Biochemist: This site on the DUF3253 domain-containing protein from Bradyrhizobium sets an arginine-rich helix beside loops of mixed polar and nonpolar residues. How does an antibody Fv cover such a surface and repay the cost of stripping water from it?

The target sequence is: MKNPSPGMRRALRQAQLYGHLLVRNDRLYYPGGNHPICSVQVAREMVRSGWLRSQGGEYEITPEGQFAAETELSR

The starting Fv is: VH: QVQLVQSGAEVKKPGASVKVSCKASGYNLTNYLINWVRQAPGQGLEWMGDIIFYSSNAQYDKKFQGRVTMTRDTSISTAYMELSRLRSDDTAVYYCARDPLYVTDDGTDIVWGQGTTVTVSS VL: DIQMTQSPSFLSASVGDRVTITCRASQGISTELAWYQQKPEKAPKRLIYAADTLDSGVPSRFSGSGSGTEFTLTISSLQPEDFATYYCQQDYDYPLTFGQGTKLEIK

Predicted starting complex, target first:
Amino acid sequence: MKNPSPGMRRALRQAQLYGHLLVRNDRLYYPGGNHPICSVQVAREMVRSGWLRSQGGEYEITPEGQFAAETELSR
Amino acid sequence: QVQLVQSGAEVKKPGASVKVSCKASGYNLTNYLINWVRQAPGQGLEWMGDIIFYSSNAQYDKKFQGRVTMTRDTSISTAYMELSRLRSDDTAVYYCARDPLYVTDDGTDIVWGQGTTVTVSS
Amino acid sequence: DIQMTQSPSFLSASVGDRVTITCRASQGISTELAWYQQKPEKAPKRLIYAADTLDSGVPSRFSGSGSGTEFTLTISSLQPEDFATYYCQQDYDYPLTFGQGTKLEIK
């Protein structure tokens, strides 16, 4: 399993912090946010990697995503 | 005003080490990742690695593995980059840049240090 | 490693011109692409992240587009203060990599 990019790690941390991320205009946002975190295209890649799951038009972090976001990449 | 203040210029001989500091002025770095980027004279930008400030989890470009160490001191809101076994092609300006761990109402503002010139000459 | 190739490497243009700089990735990077501006003897400044999202305080004459392997930075009406070197950077996979730069000079 490849490691998440810096942008993916930020999105995963934000999903962990807020419990879920919302979709608006093909972008992911934290609840109440006005600045995009990442594109839906990147979110789908995180779903394919097992780090996020799509639920009810929103995204949630998985246990694999929590581990991936915290894993050191220099190993 | 948000600032990252880096340590002063260094002149080193080949084989020596250099440790560059990067200090947040008037705030802490808990919710930030610190990037280290260098630029040789007349050349482009080169990413060296990053460190998550609160956890000290770091990762490095493989070309620097074994020669670079990135650390931090939470009590003084300071990040460090140490490069060992210096050689002449390590002559560059070294920058730190903080990147928020989370998107905020103001977006993902990146703040750069002023740069530290490291000259390696015999 | 993902290589980023900018085109052109050097560009000379007049105030008021529309300027386009392209960046090509050696593999698909989705929209994980940033654009930086660097003036002589200064730290870089990020203009755009996520391919098309302007950073705070960046003038609206700057815009970005693209996904996958091909990306563009456009300045709709060049101003004297836009004289700089521009870099793209991918943050899709480690190590993070920059394009070689595009030096923009004002005629």

Structural biologist: Every structure and binding outcome here comes from prediction, with nothing measured at the bench. Numbering runs sequentially along each chain, not by an antibody scheme. I label the antibody's residues heavy or light, and the rest belong to the target. The starting Fv is our first working design.

Biochemist: Compare heavy Val103Leu with it. Which is predicted to bind more tightly?

Structural biologist: The working design. In CDR-H3, heavy Val103 rests against target His35 and hydrogen-bonds through its backbone to Gln14. Leucine is longer and branches farther out, which may fit poorly in these surroundings, but the mutant cannot be placed reliably enough to tell.

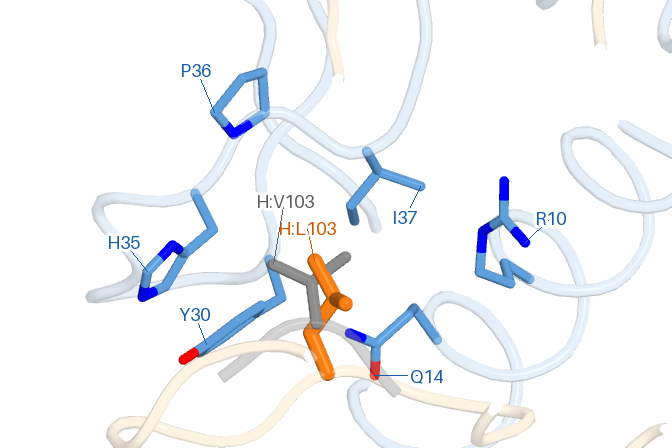
Heavy Val103Leu, with the old side chain gray, the new one orange, and target residues including Gln14 and His35 blue. Here and below, any dashes link polar atoms that lie close in one sampled model; the text goes by what most predictions agree on, which may be fewer bonds.

Biochemist: Is light Tyr92Phe expected to bind worse?

Structural biologist: Yes, worse. This CDR-L3 tyrosine lies against target Glu45 and hydrogen-bonds to it. Phenylalanine keeps the ring without the hydroxyl, so the missing bond is a plausible cause, although the mutant's placement is uncertain.

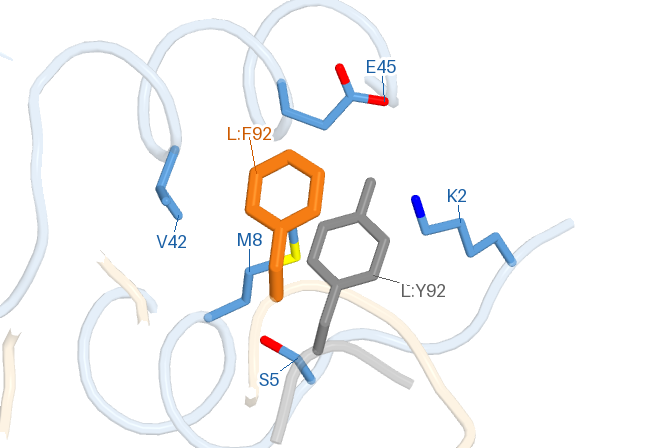
Light Tyr92Phe with target Val42 and Glu45.

Biochemist: True or false: heavy Val103Ile would boost predicted affinity.

Structural biologist: False; it stays level. Isoleucine keeps the contact with target His35 and reaches Tyr30, while the backbone bond to Gln14 disappears. Sharing valine's greasy, beta-branched shape may make it tolerable. The working design keeps valine.

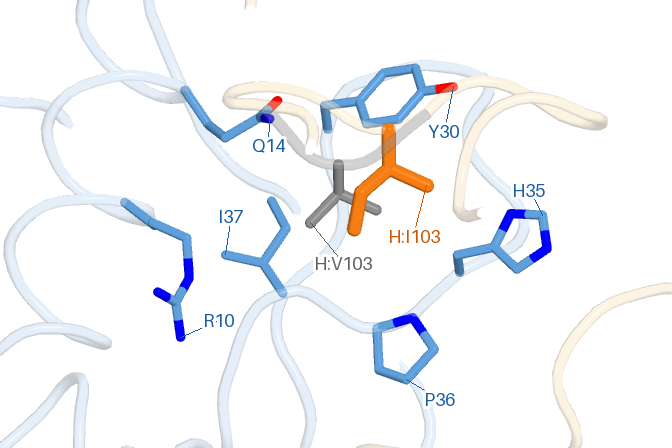
Heavy Val103Ile with target Gln14, Tyr30 and His35.

Biochemist: Judge heavy Val103His: does modelled binding drop?

Structural biologist: Yes, steeply. A polar ring replaces the small hydrocarbon beside target His35, and burying it without hydrogen-bond partners could be costly. No dependable arrangement of the complex emerges to check that.

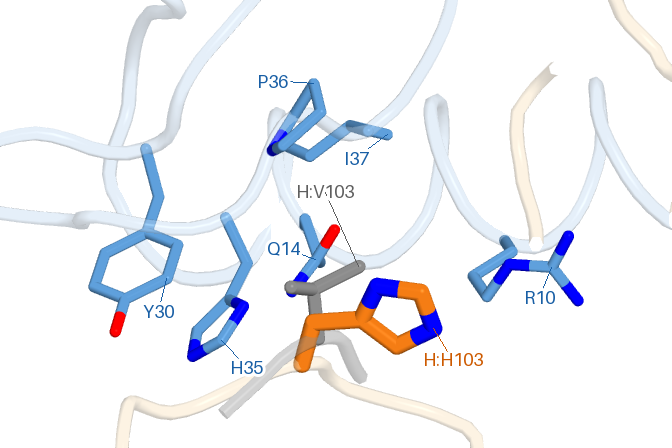
Heavy Val103His with target Gln14, His35 and Ile37.

Biochemist: Does predicted binding get worse or better with light Ser30Phe and light Thr53Asn together?

Structural biologist: Most likely neither. Phenylalanine in CDR-L1 meets target Gln41 as serine does, and asparagine in CDR-L2 takes over threonine's contact with Pro36. The side chains change without finding new partners, and neither is kept.

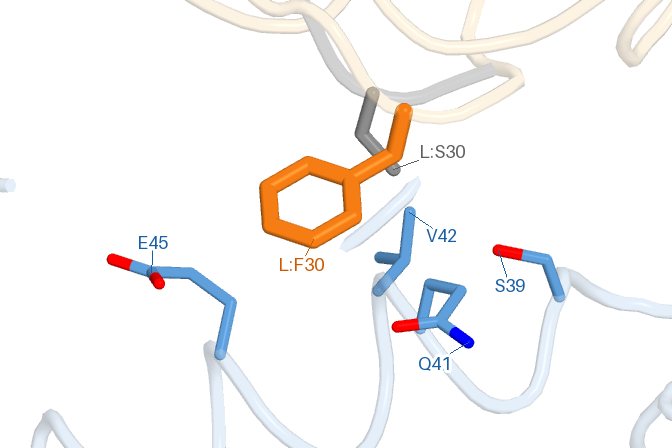
Light Ser30Phe with target Ser39 and Gln41.

Biochemist: Set heavy Val103Thr plus light Thr31Asn against the working design. Which is computed to bind more tightly?

Structural biologist: The working design, by a wide margin. Threonine swaps one of valine's methyls for a hydroxyl near target His35, while light Thr31 only grazes Ser39 to begin with. Polarity at heavy 103 may again be the trouble, but with two mutations and no trustworthy structure, I cannot assign the blame.

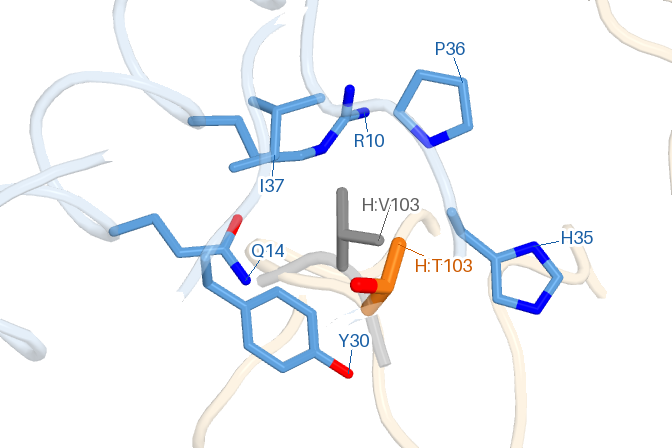
Heavy Val103Thr, laid onto the earlier design's pose, with target Gln14 and His35.

Biochemist: Is heavy Asn57Val predicted to bind worse?

Structural biologist: No, about equally. Either side chain in this CDR-H2 position merely brushes target Glu70, so its polarity probably matters little. Heavy Tyr102 also loses contact with Arg13. The asparagine stays.

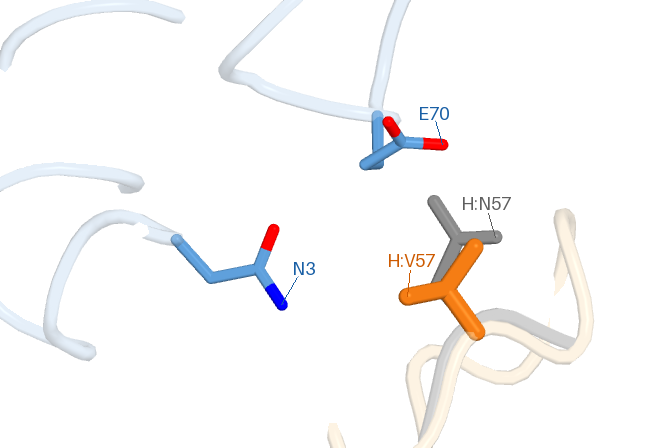
Heavy Asn57Val, with the old binder laid onto the new pose, beside target Asn3 and Glu70.

Biochemist: True or false: heavy Ile52Asp would raise computed affinity.

Structural biologist: True, it goes up. The CDR-H2 isoleucine leans on target Arg9, whereas aspartate forms a salt bridge with Arg13. A carboxylate probably suits this positive helix better than a hydrocarbon does. Elsewhere, light Tyr49 gains a hydrogen bond to His35 and contact with Pro36, while heavy Tyr102 leaves Gln14. Heavy Asp52 enters the working design.

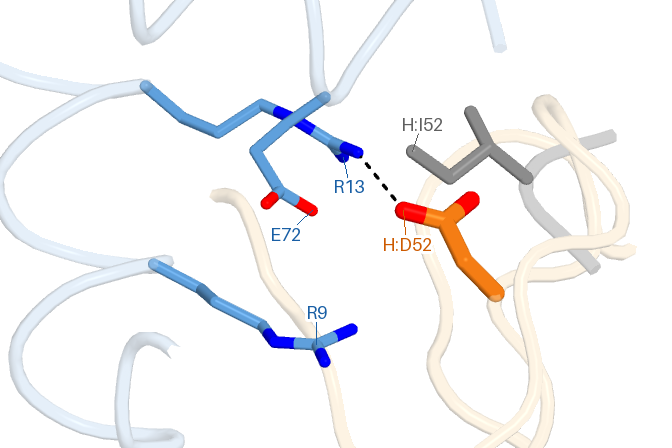
Heavy Ile52Asp with target Arg9, Arg13 and Glu72.

Biochemist: Judge light Thr31Tyr: does predicted binding drop?

Structural biologist: No, it climbs. The CDR-L1 threonine now touches target Arg27, but tyrosine spreads across Asp26, Arg27 and Ser39. Its broad ring seems to cover surface that a short side chain leaves open. Heavy Ser55 also gains contact with Leu73 and Ser74. This mutation is carried forward too.

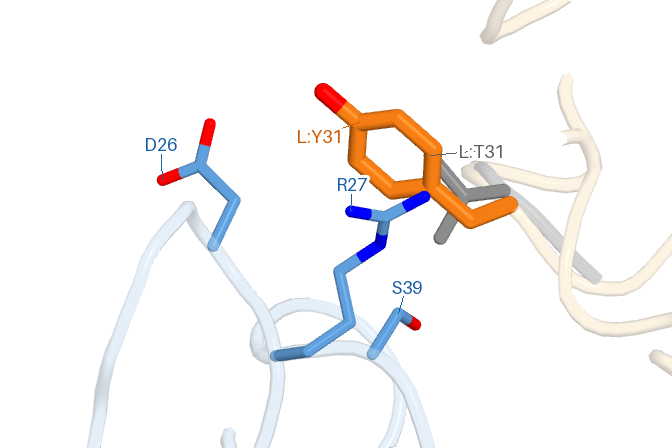
Light Thr31Tyr with target Asp26, Arg27 and Ser39.

Biochemist: With heavy Ser55Tyr and heavy Val103Leu, is modelled binding worse or better?

Structural biologist: Probably neither. At heavy 55, tyrosine trades target Leu73, Ser74 and Arg75 for Arg13, Ala69 and Glu70. Leucine keeps valine's current contacts with His35 and Ile37, reaches Arg10, and moves the backbone bond from Gln14 to Tyr30. Light Asp93 gains a salt bridge to Lys2, but heavy Asp105 loses its bonds to Tyr30. Gains and losses may cancel, and the pair is set aside.

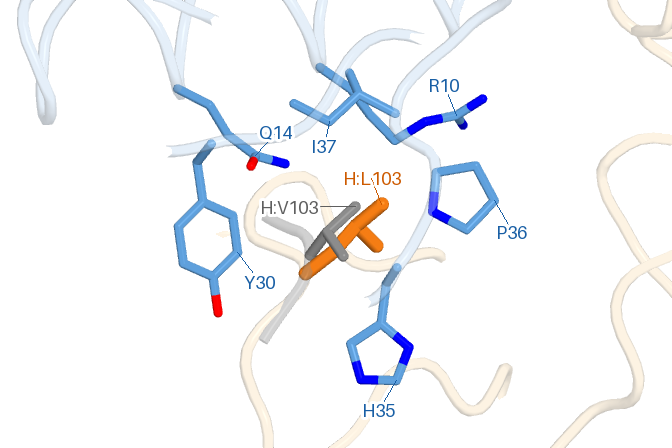
Heavy Val103Leu with target Arg10, Tyr30, His35 and Ile37.

Biochemist: Compare heavy Asn57Ala plus heavy Tyr102Ser with the working design. Which has the higher predicted affinity?

Structural biologist: The working design. Heavy Tyr102 lies on target Arg13 and Leu17, while heavy Asn57 just skims Glu72. Neither small replacement holds a lasting contact, and the antibody shifts on the target. Losing the ring is the likelier cause, though the pair doesn't isolate it.

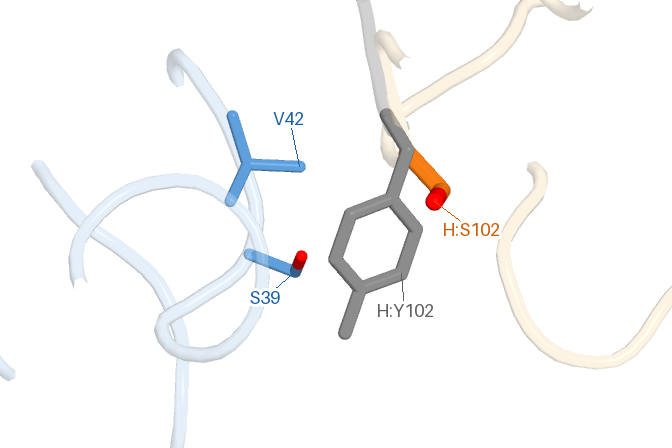
Heavy Tyr102Ser, with the old binder laid onto the new pose, and target Ser39 and Val42.

Biochemist: Is heavy Asp52Trp expected to bind worse?

Structural biologist: Yes, much worse. Tryptophan settles against target Arg9 and Glu72 but gives up the Arg13 salt bridge, and neighboring heavy Tyr54 and heavy Ser55 lose Ser74 and Leu73, respectively. A bridge from heavy Asp99 to Arg10 doesn't compensate. Taken with isoleucine, this suggests that charge serves the position better than bulk.

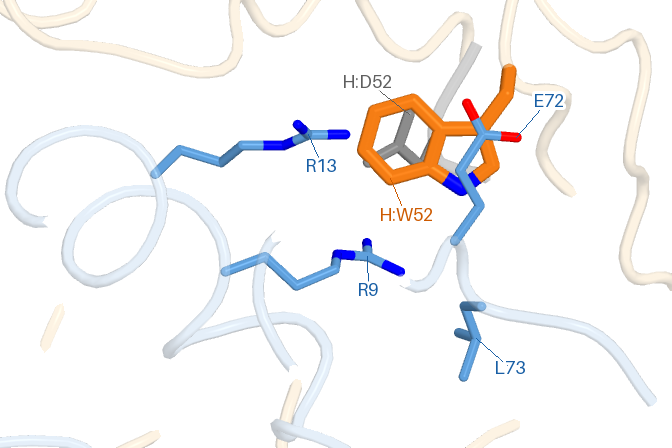
Heavy Asp52Trp with target Arg9, Arg13 and Glu72.

Biochemist: True or false: heavy Gly107Arg with light Asp52Trp would boost predicted affinity.

Structural biologist: False; it falls sharply. Heavy Gly107 bonds through its backbone to target His35, whereas arginine finds no stable partner and brings positive charge toward a basic surface. In CDR-L2, tryptophan reduces the salt bridge with Arg27 to simple packing. Either loss could be responsible.

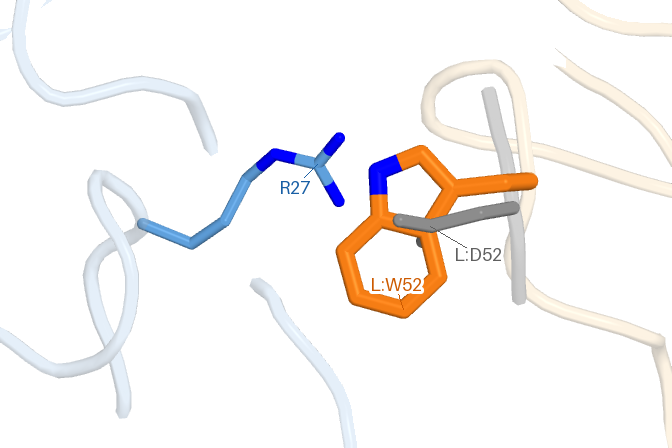
Light Asp52Trp with target Arg27.

Biochemist: Judge heavy Asp99Ser with light Tyr31Ala: does computed binding drop?

Structural biologist: Yes, it drops. Heavy Asp99 has only a marginal contact with target Arg10 at this stage, and serine holds none. Alanine loses Asp26 and scarcely reaches Arg27 and Ser39. That fits a useful role for the tyrosine ring, though removing a negative charge may contribute.

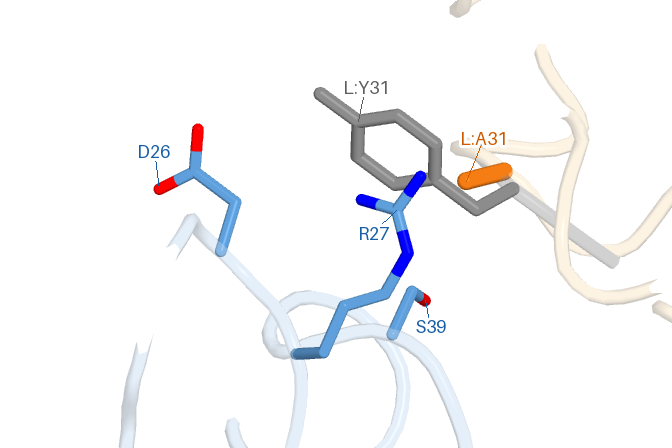
Light Tyr31Ala with target Asp26, Arg27 and Ser39.

Biochemist: Can you tell me whether predicted binding gets worse or better with heavy Asp106Ser and light Tyr94Glu?

Structural biologist: Far worse, most likely. Heavy 106 stays at the fringe of target His35 either way. Glutamate in CDR-L3 gains a salt bridge to Arg9 but forfeits tyrosine's packing against Ser5 and Pro6. Aromatic rings sit well on proline, and the bridge may be a poor exchange, although the two mutations can't be separated.

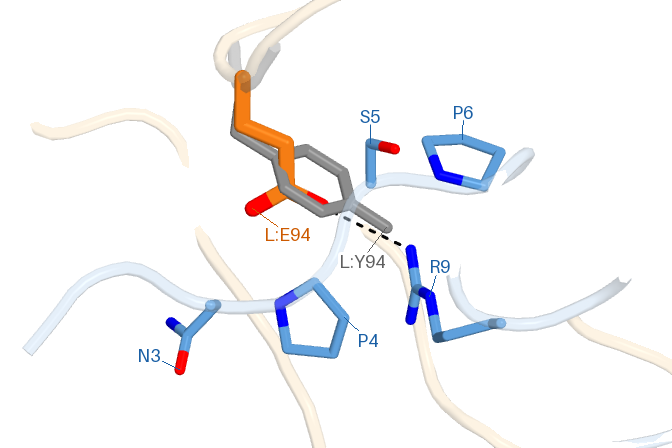
Light Tyr94Glu with target Ser5, Pro6 and Arg9.

Biochemist: Compare heavy Val103Leu plus heavy Asp105Glu with the working design. Which is predicted to bind more tightly?

Structural biologist: The mutant, which becomes the working design. Leucine exchanges valine's packing on target Tyr30 and His35 for Arg10, retaining Ile37 and the backbone bond to Gln14. Glutamate keeps the backbone bonds to Tyr30 and His35 but loses aspartate's side-chain bond to Tyr30. Heavy Thr108 picks up His35, and light Tyr92 picks up Gln41. The longer side chains may let the loop settle differently, but the contacts don't clearly explain the gain. Leucine has now appeared in worse, equal and better mutants, so the credit belongs to the pair in this background.

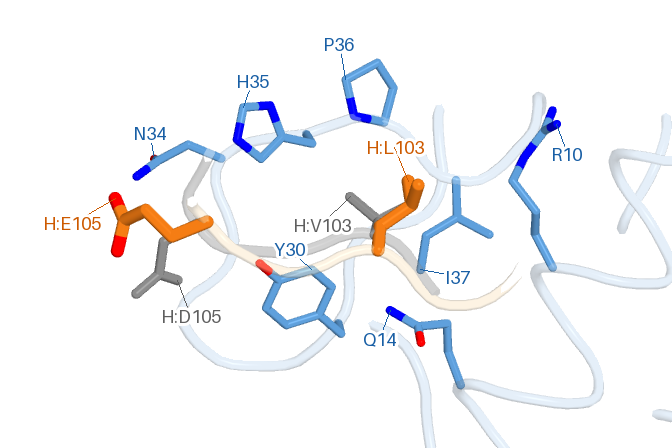
Heavy Val103Leu and heavy Asp105Glu with target Arg10, Gln14, Tyr30, His35 and Ile37.

Biochemist: Is light Tyr31Gln expected to bind worse?

Structural biologist: Yes, far worse. Tyrosine now hydrogen-bonds to target Asp26 as well as covering Asp26, Arg27 and Ser39. Glutamine offers just a hydrogen bond to Arg27, and neighboring light Glu32 loses its packing on Ser39. Like threonine and alanine, it apparently cannot replace the ring's broad surface.

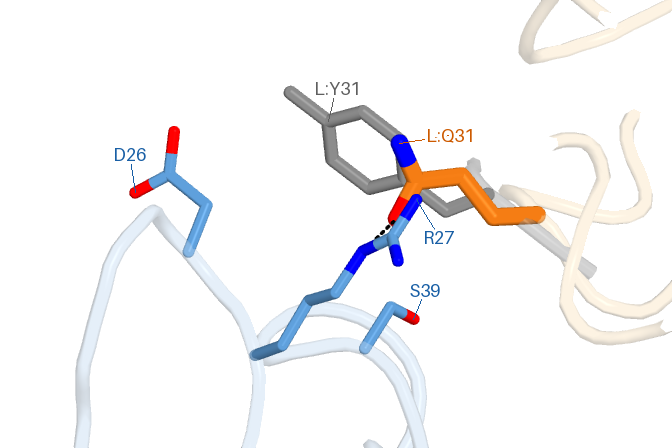
Light Tyr31Gln with target Asp26, Arg27 and Ser39.

Biochemist: True or false: light Ser30Gly would raise modelled affinity.

Structural biologist: False; it stays level. Serine hydrogen-bonds to target Ser39 and touches Gln41. Without that side chain, the backbones of light Gly30 and light Gly28 bond to Gln41, perhaps an even trade. Serine is retained.

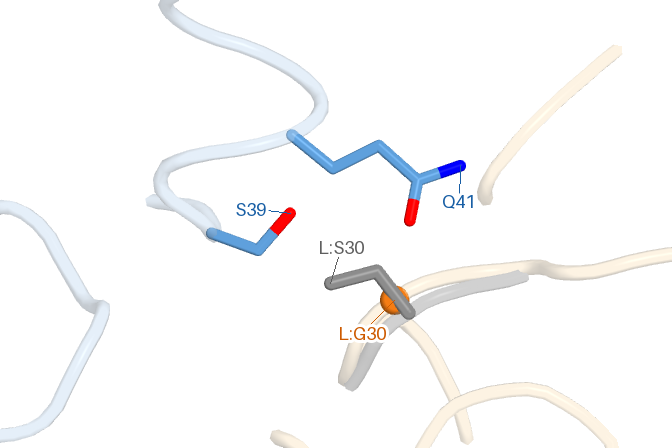
Light Ser30Gly with target Ser39 and Gln41.

Biochemist: Which design comes out best overall?

Structural biologist: The one combining heavy Ile52Asp, heavy Val103Leu, heavy Asp105Glu and light Thr31Tyr. It is predicted to bind far better than the start, with a confidently modelled interface.

Its sequence is: VH: QVQLVQSGAEVKKPGASVKVSCKASGYNLTNYLINWVRQAPGQGLEWMGDIDFYSSNAQYDKKFQGRVTMTRDTSISTAYMELSRLRSDDTAVYYCARDPLYLTEDGTDIVWGQGTTVTVSS VL: DIQMTQSPSFLSASVGDRVTITCRASQGISYELAWYQQKPEKAPKRLIYAADTLDSGVPSRFSGSGSGTEFTLTISSLQPEDFATYYCQQDYDYPLTFGQGTKLEIK

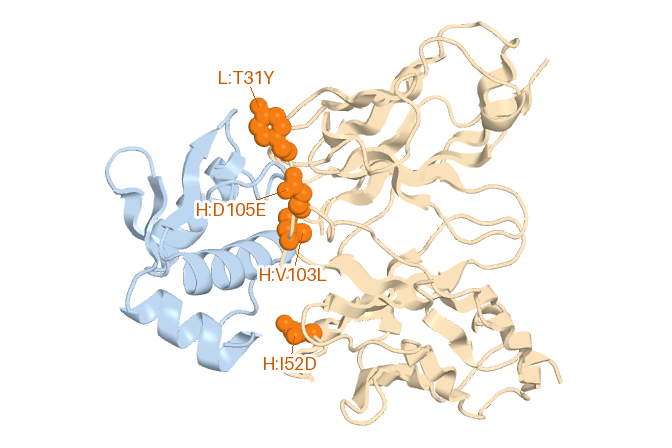
The final complex, with the target pale blue, the binder pale orange, and side chains that differ from the start as orange spheres.

Biochemist: So what does this target want from a binder?

Structural biologist: The predictions favor carboxylates facing its arginines. In the final complex, heavy Asp52 bridges Arg9 and Arg13, light Asp52 bridges Arg27, and light Asp91 bridges Arg10, though only heavy 52 is tested alone. They also favor tyrosines at light 31, across Asp26, Arg27 and Ser39, and at light 92, bonded to Glu45. Paired mutations give more tentative support to light Tyr94 on Pro6 and heavy Tyr102 on Leu17.

In CDR-H3, they favor an aliphatic side chain at heavy 103, best as leucine alongside heavy Glu105, with the loop's backbone bonded to Gln14, Tyr30 and His35. Light 30 and heavy 57 look more forgiving. The predictions argue against polar side chains at heavy 103, bulky hydrophobes in place of the bridging aspartates, and giving up a well-seated tyrosine, even for a new hydrogen bond or salt bridge.